How can a binder grip a surface made largely of charged side chains and glycine-containing loops? This site, on a bacterial HpcH/HpaI aldolase/citrate lyase domain-containing protein, offers charges and backbone groups that water already satisfies, so any partner must compete with the solvent.

Target sequence: MTQTPNNKVHISRSQILARQREYSINQLKKTIDEGGVGVIANGPNNSDICDLLGHVGFDAAFIDFEHGGVSWAELADITRACELWGMASVVRVNRLDEAQILRTLDQGASAVMIPHVITVEDAQTAAQACKYPPNGNRGVAGGRRAYGVDNYFQKADEQVHCIALIEDFEAIDNLPELTKVDGIDVFYVAPSDMAASMGHTGNPNHPDVQEAIERAIKLVIDGGSVAGTLTNDSNLDKFLAMGVRCVGVPWQLWLQSSAEKFIDRTRSC

Starting binder, a 70-residue minibinder: MIKPTPQSARRKAVRLSNLMKKYGELDPAKEANLRELYERFLARYGGFLDDPQVREVAERMRRALEAAAR

Every structure and binding outcome here comes from computation, not experiment. Each variant is compared with the working design, the best so far, which is initially the starting binder. Edits always refer to the binder.

## Variant 1

In which direction does K12M/R44Q push binding?

Prediction: Sharply downward. Binder K12, in helix 1, grazes target T179 and G223 to S225, while R44, in helix 2, forms a salt bridge with target D182. The variant removes both charges and cannot be placed reliably. Neither edit can be blamed individually.

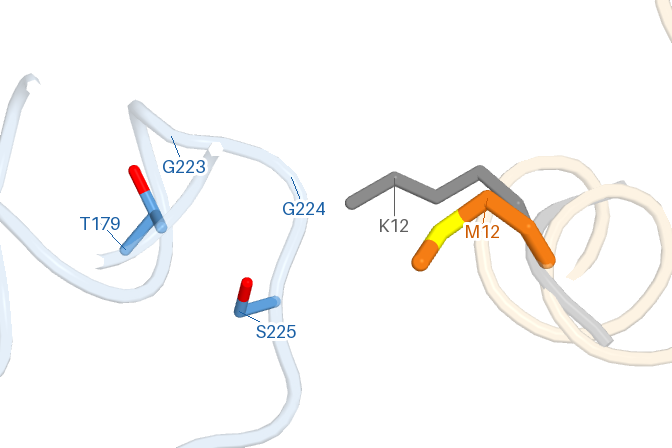
K12M overlaid on the earlier pose near T179 and G223 to S225, with the old side chain gray, the new one orange and target residues blue. Only one of the repeated predictions is pictured each time, with dashes for its possible hydrogen bonds; the text counts only contacts that most of the models share.

## Variant 2

Is R44K predicted to be the better binder?

Prediction: No, worse, with an uncertain pose. Lysine keeps the positive charge, so the bridge to target D182 may also depend on arginine's longer reach and broad, hydrogen-bonding guanidinium group.

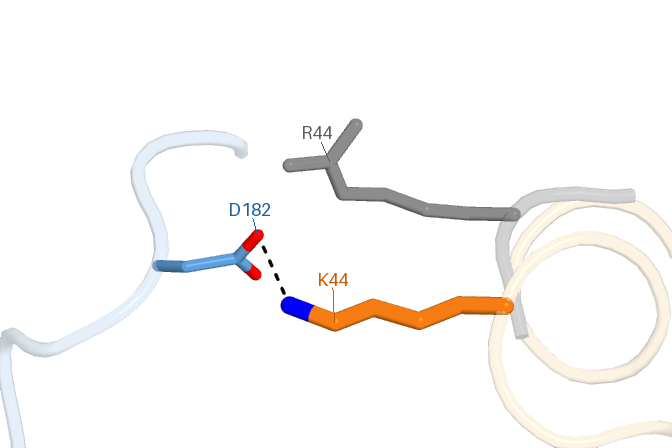
R44K with target D182.

## Variant 3

Is L37F/R40K a favourable change?

Prediction: No, strongly unfavourable. In helix 2, binder L37 rests against target G223 and G224, and R40 lies near the like charge of target K180. No dependable pose emerges. Phenylalanine may crowd the loop, and lysine leaves the repulsion in place, but their effects cannot be separated.

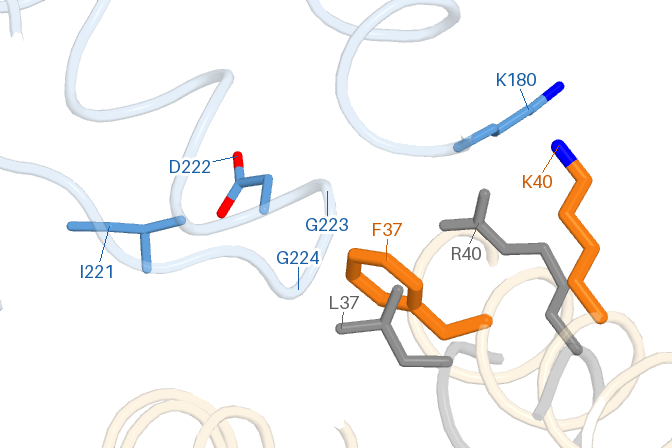
L37F/R40K with target K180 and I221 to G224.

## Variant 4

Which way does Y23H move binding?

Prediction: Downward. Binder Y23, in helix 1, only brushes target I221, yet the smaller, more polar histidine leaves the placement in doubt. So faint a contact does not explain the loss.

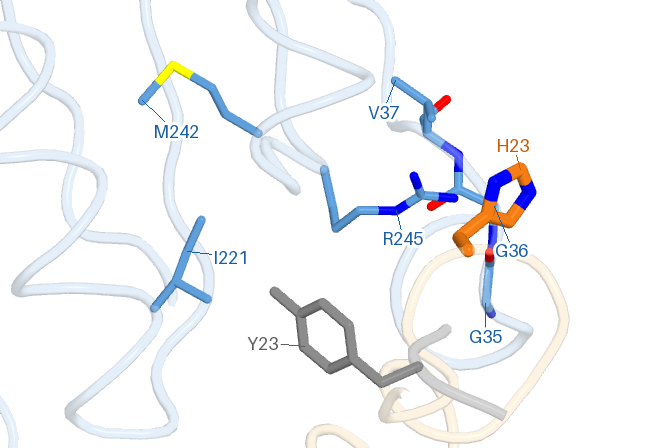
Y23H overlaid on the earlier pose near target I221, M242 and R245.

## Variant 5

Should N33K bind better than the working design?

Prediction: No, worse, and without a trustworthy pose. Binder N33, in helix 2, hydrogen-bonds to the backbone of target D222. Lysine might seem attractive beside an aspartate, but a short amide probably fits that backbone contact better.

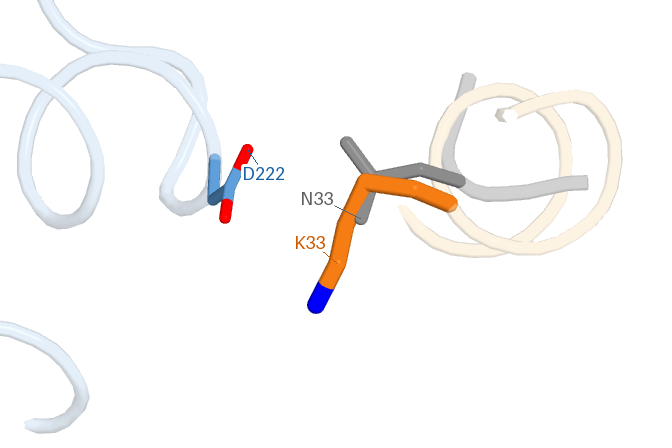
N33K with target D222.

## Variant 6

Does I2P/N18L favour binding?

Prediction: No, it is unfavourable, and the pose is unsettled. Binder I2, in the opening loop, lies against target A127, Q128 and D182. N18, in helix 1, hydrogen-bonds to the backbone of target I32 and D33. Proline restricts the loop and leucine's side chain cannot make those bonds, so either could be responsible.

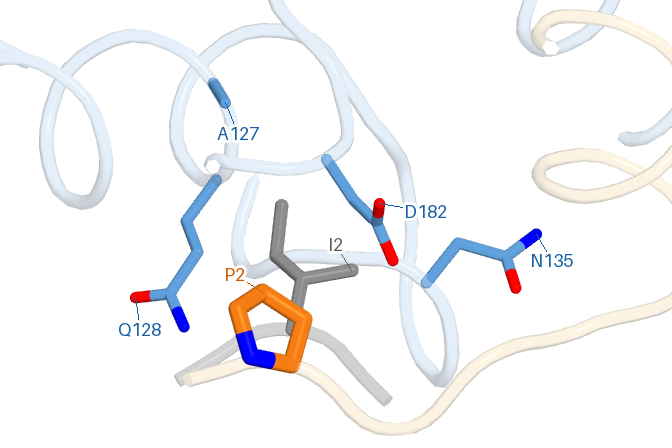
I2P overlaid on the earlier pose near target A127, Q128, N135 and D182.

## Variant 7

In which direction does R15Y/N33F push binding?

Prediction: Steeply downward. Binder R15, in helix 1, forms a salt bridge with target D185, hydrogen-bonds to the I184 backbone and touches V226. Binder N33 holds the target's D222 backbone. With bulky rings replacing both, no reliable arrangement is found, and each edit's share is unknown.

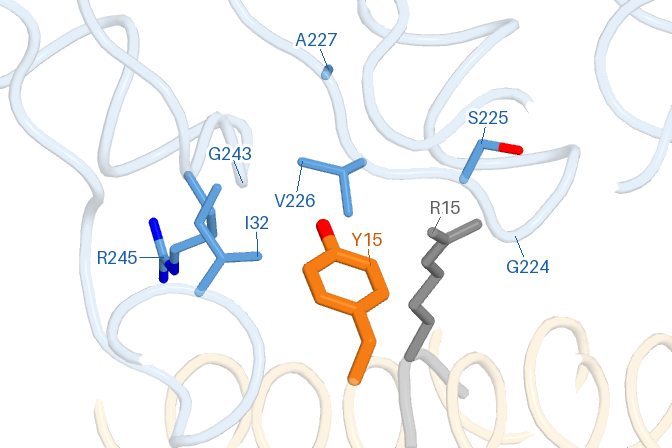
R15Y with target I32, G224 to A227, G243 and R245.

## Variant 8

Is R44N expected to be the better binder?

Prediction: No, much worse, with no secure placement. Asparagine can hydrogen-bond, but it is neutral and probably too short to replace arginine's link to target D182.

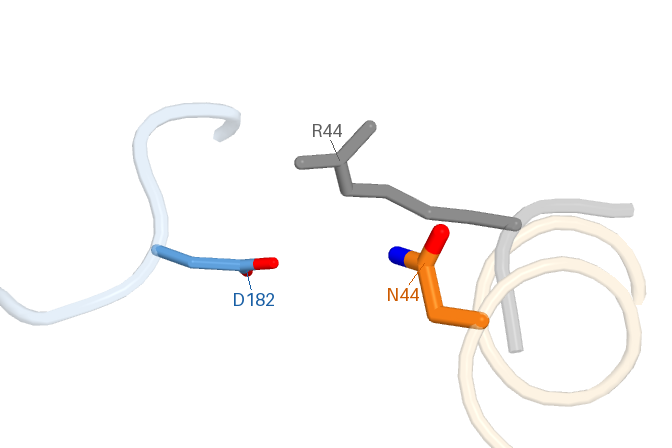
R44N with target D182.

## Variant 9

Is L37V a helpful edit?

Prediction: No, very unfavourable, and the pose is doubtful. Target G223 and G224 have no side chains to reach toward the binder. Leucine spans the gap, whereas valine may fall short.

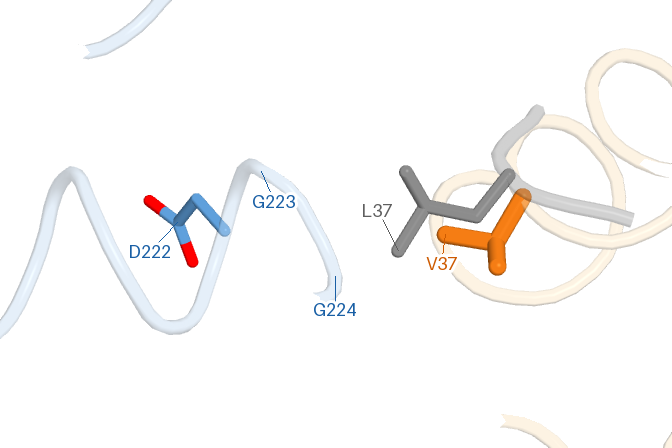
L37V overlaid on the earlier pose near target D222 to G224.

## Variant 10

Where does R44G take binding?

Prediction: Far downward, with no convincing pose. Glycine offers target D182 no side chain and may also loosen helix 2.

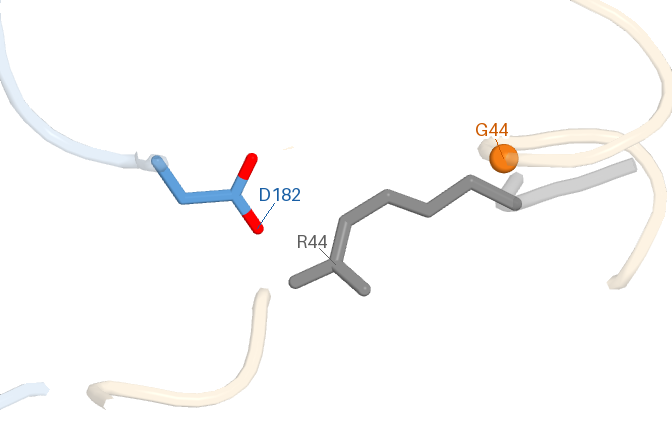
R44G overlaid on the earlier pose near target D182.

## Variant 11

Should L37I be the better binder?

Prediction: No, worse, and its position is uncertain. Isoleucine matches leucine in size but, like valine, branches next to the backbone. Fitting against target G223 and G224 therefore seems to depend on shape as well as hydrophobicity.

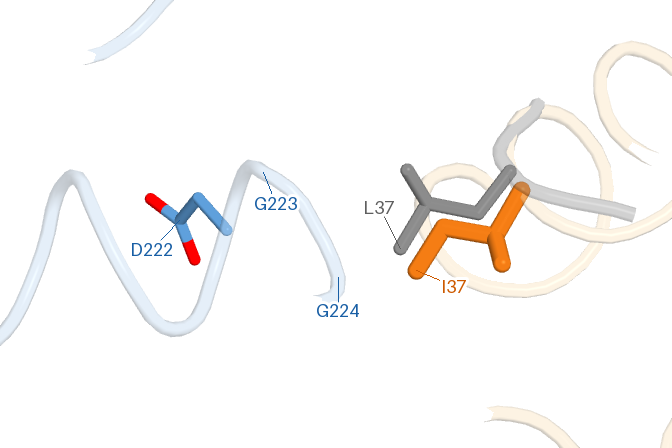
L37I overlaid on the earlier pose near target D222 to G224.

## Variant 12

Is V14R favourable for binding?

Prediction: No, unfavourable. Binder V14, in helix 1, sits against target D33. Arginine could in principle pair with that acid, but no firm pose results. Its bulk, or the nearby positive charge of target K29, may interfere.

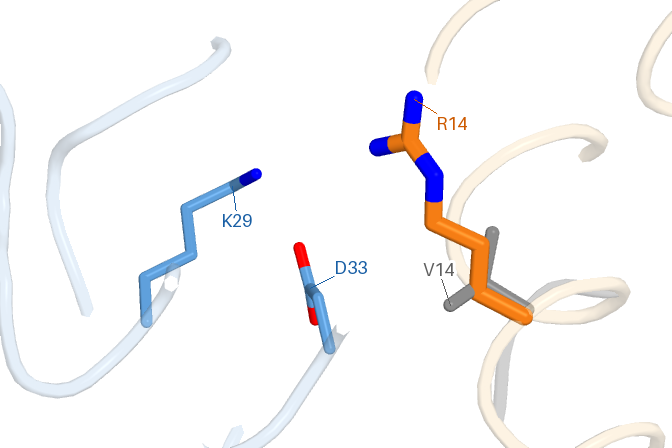
V14R with target K29 and D33.

## Variant 13

Which way does R15N/A69G push binding?

Prediction: Upward. Binder N15 gives up arginine's bonds to target D185 and I184 and only skims D33, G224 and V226. Meanwhile, binder K12 gains a hydrogen bond to the target's T179 backbone, perhaps because helix 1 can settle differently. Position 69, in helix 3, has no lasting target contact before or after, but neither edit is tested alone. Both enter the working design.

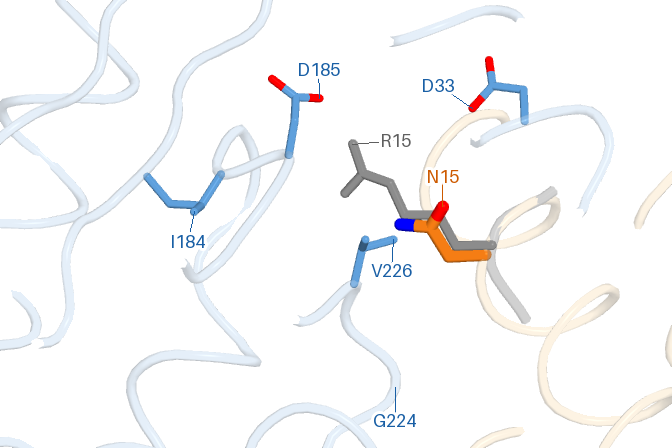
R15N with target D33, I184, D185, G224 and V226.

## Variant 14

Is K30Q predicted to bind better?

Prediction: Yes, far better. Binder K30, in helix 2, has only a glancing contact with target D222, and glutamine makes no persistent one. Elsewhere, binder N18 gains packing against target R245, while binder I2 leaves target A127. These small changes do not explain so large a gain. K30Q is carried forward.

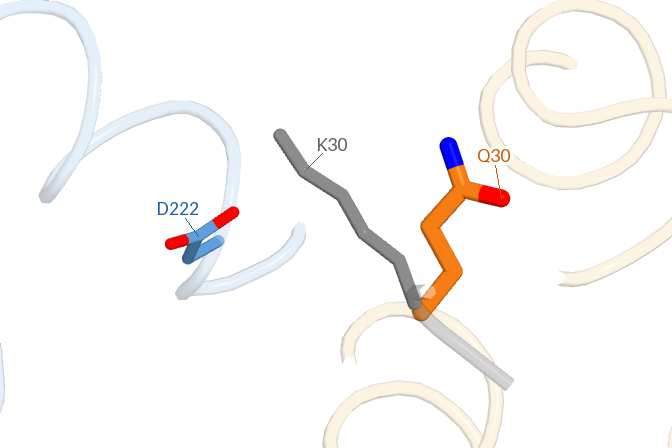
K30Q with target D222.

## Variant 15

Is N15Y a favourable change?

Prediction: No, strongly unfavourable. Asparagine lightly touches target G224 to V226, whereas tyrosine presses against V226. Binder I2 gains packing and K12 bonds to the target's G224 backbone, but binder R11 loses its hydrogen bonds to the backbone of target D157 and E158, and Q7 loses contact with D157. The ring plausibly pushes helix 1 out of place. N15 stays.

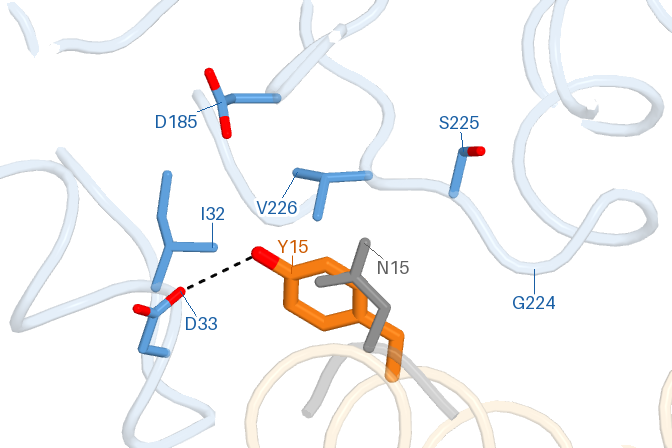
N15Y with target I32, D33, D185 and G224 to V226.

## Variant 16

In which direction does Y45F move binding?

Prediction: It stays about level. Binder Y45, in helix 2, leans on target D182 and hydrogen-bonds to it, while phenylalanine lacks the hydroxyl and scarcely reaches it. Binder K12 also loses its bond to target T179, and binder R40 moves away from target K180. Less repulsion may offset the lost bonds. The working design keeps Y45.

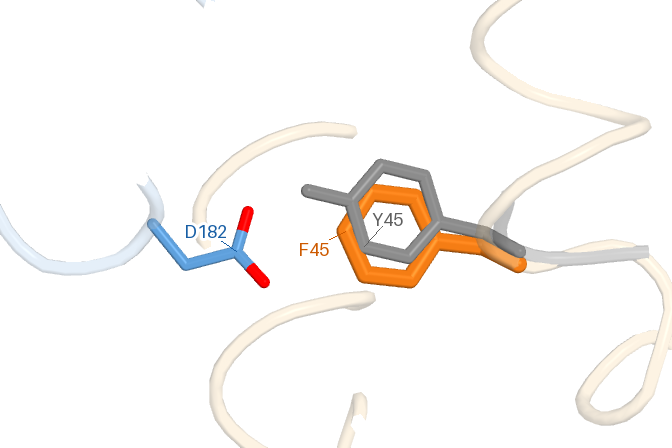
Y45F with target D182.

## Variant 17

Is K22V expected to be the better binder?

Prediction: Yes, better. Binder K22, in helix 1, grazes target L240, A241 and G243. Valine instead nestles against M242, a plausible hydrophobic match. The pose also shifts: binder I2 trades target Q128 for D182, and Q7 leaves target D157. Binder R11 meets target D33 and exchanges one like-charged neighbour, K131, for another, K29. The gain may reflect this whole rearrangement. K22V is kept.

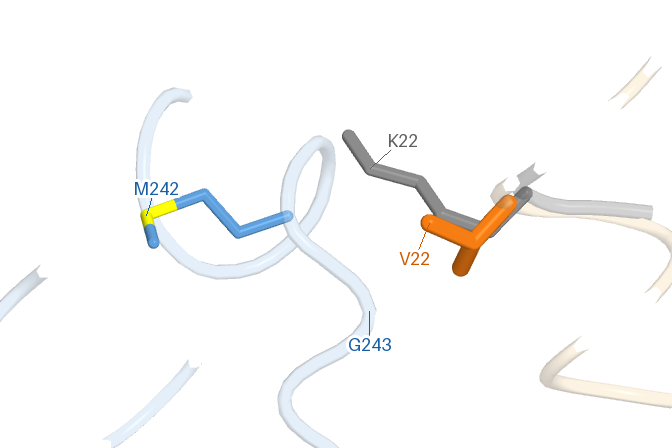
K22V with target M242 and G243, the old binder overlaid on the new pose.

## What the target wants

The best design is R15N/K22V/K30Q/A69G, predicted to bind far better than the start and with a confidently modelled interface.

Final sequence: MIKPTPQSARRKAVNLSNLMKVYGELDPAQEANLRELYERFLARYGGFLDDPQVREVAERMRRALEAAGR

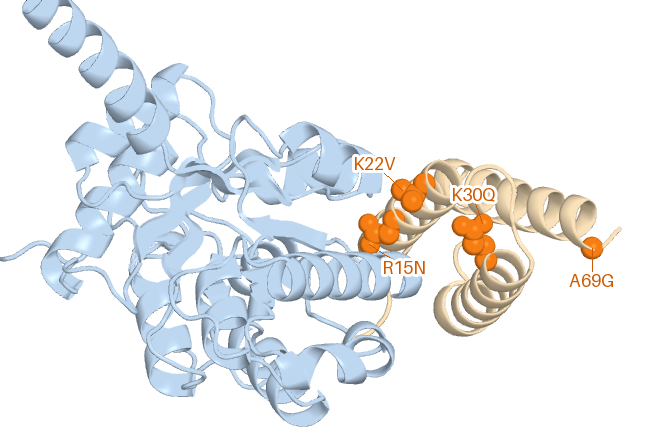
The final complex, with the target pale blue, the binder pale orange and side chains that differ from the start as orange spheres.

On helix 2, the predictions favor arginine at binder position 44 for the salt bridge to target D182, leucine at 37 against target G223, and asparagine at 33 for the target's D222 backbone. Glutamine is preferred to lysine at 30, for unclear reasons, and the Y45 hydroxyl appears dispensable.

On helix 1, they favor compact side chains. In the final model, binder N15 hydrogen-bonds to target R245 and the G224 backbone, and N18 to the G243 backbone. Binder V14 covers target D33, and V22 covers M242. Longer residues contribute too: binder K12 bonds to the target's G224 backbone, L19 rests on I221, and Y23 bonds to D222.

The predictions argue against replacing R44, even with lysine, and against valine or isoleucine at 37, tyrosine at 15 and histidine at 23. They also discourage adding positive charge at 14 or 33 merely because a target aspartate is near. At this site, reach and shape appear to matter as much as charge.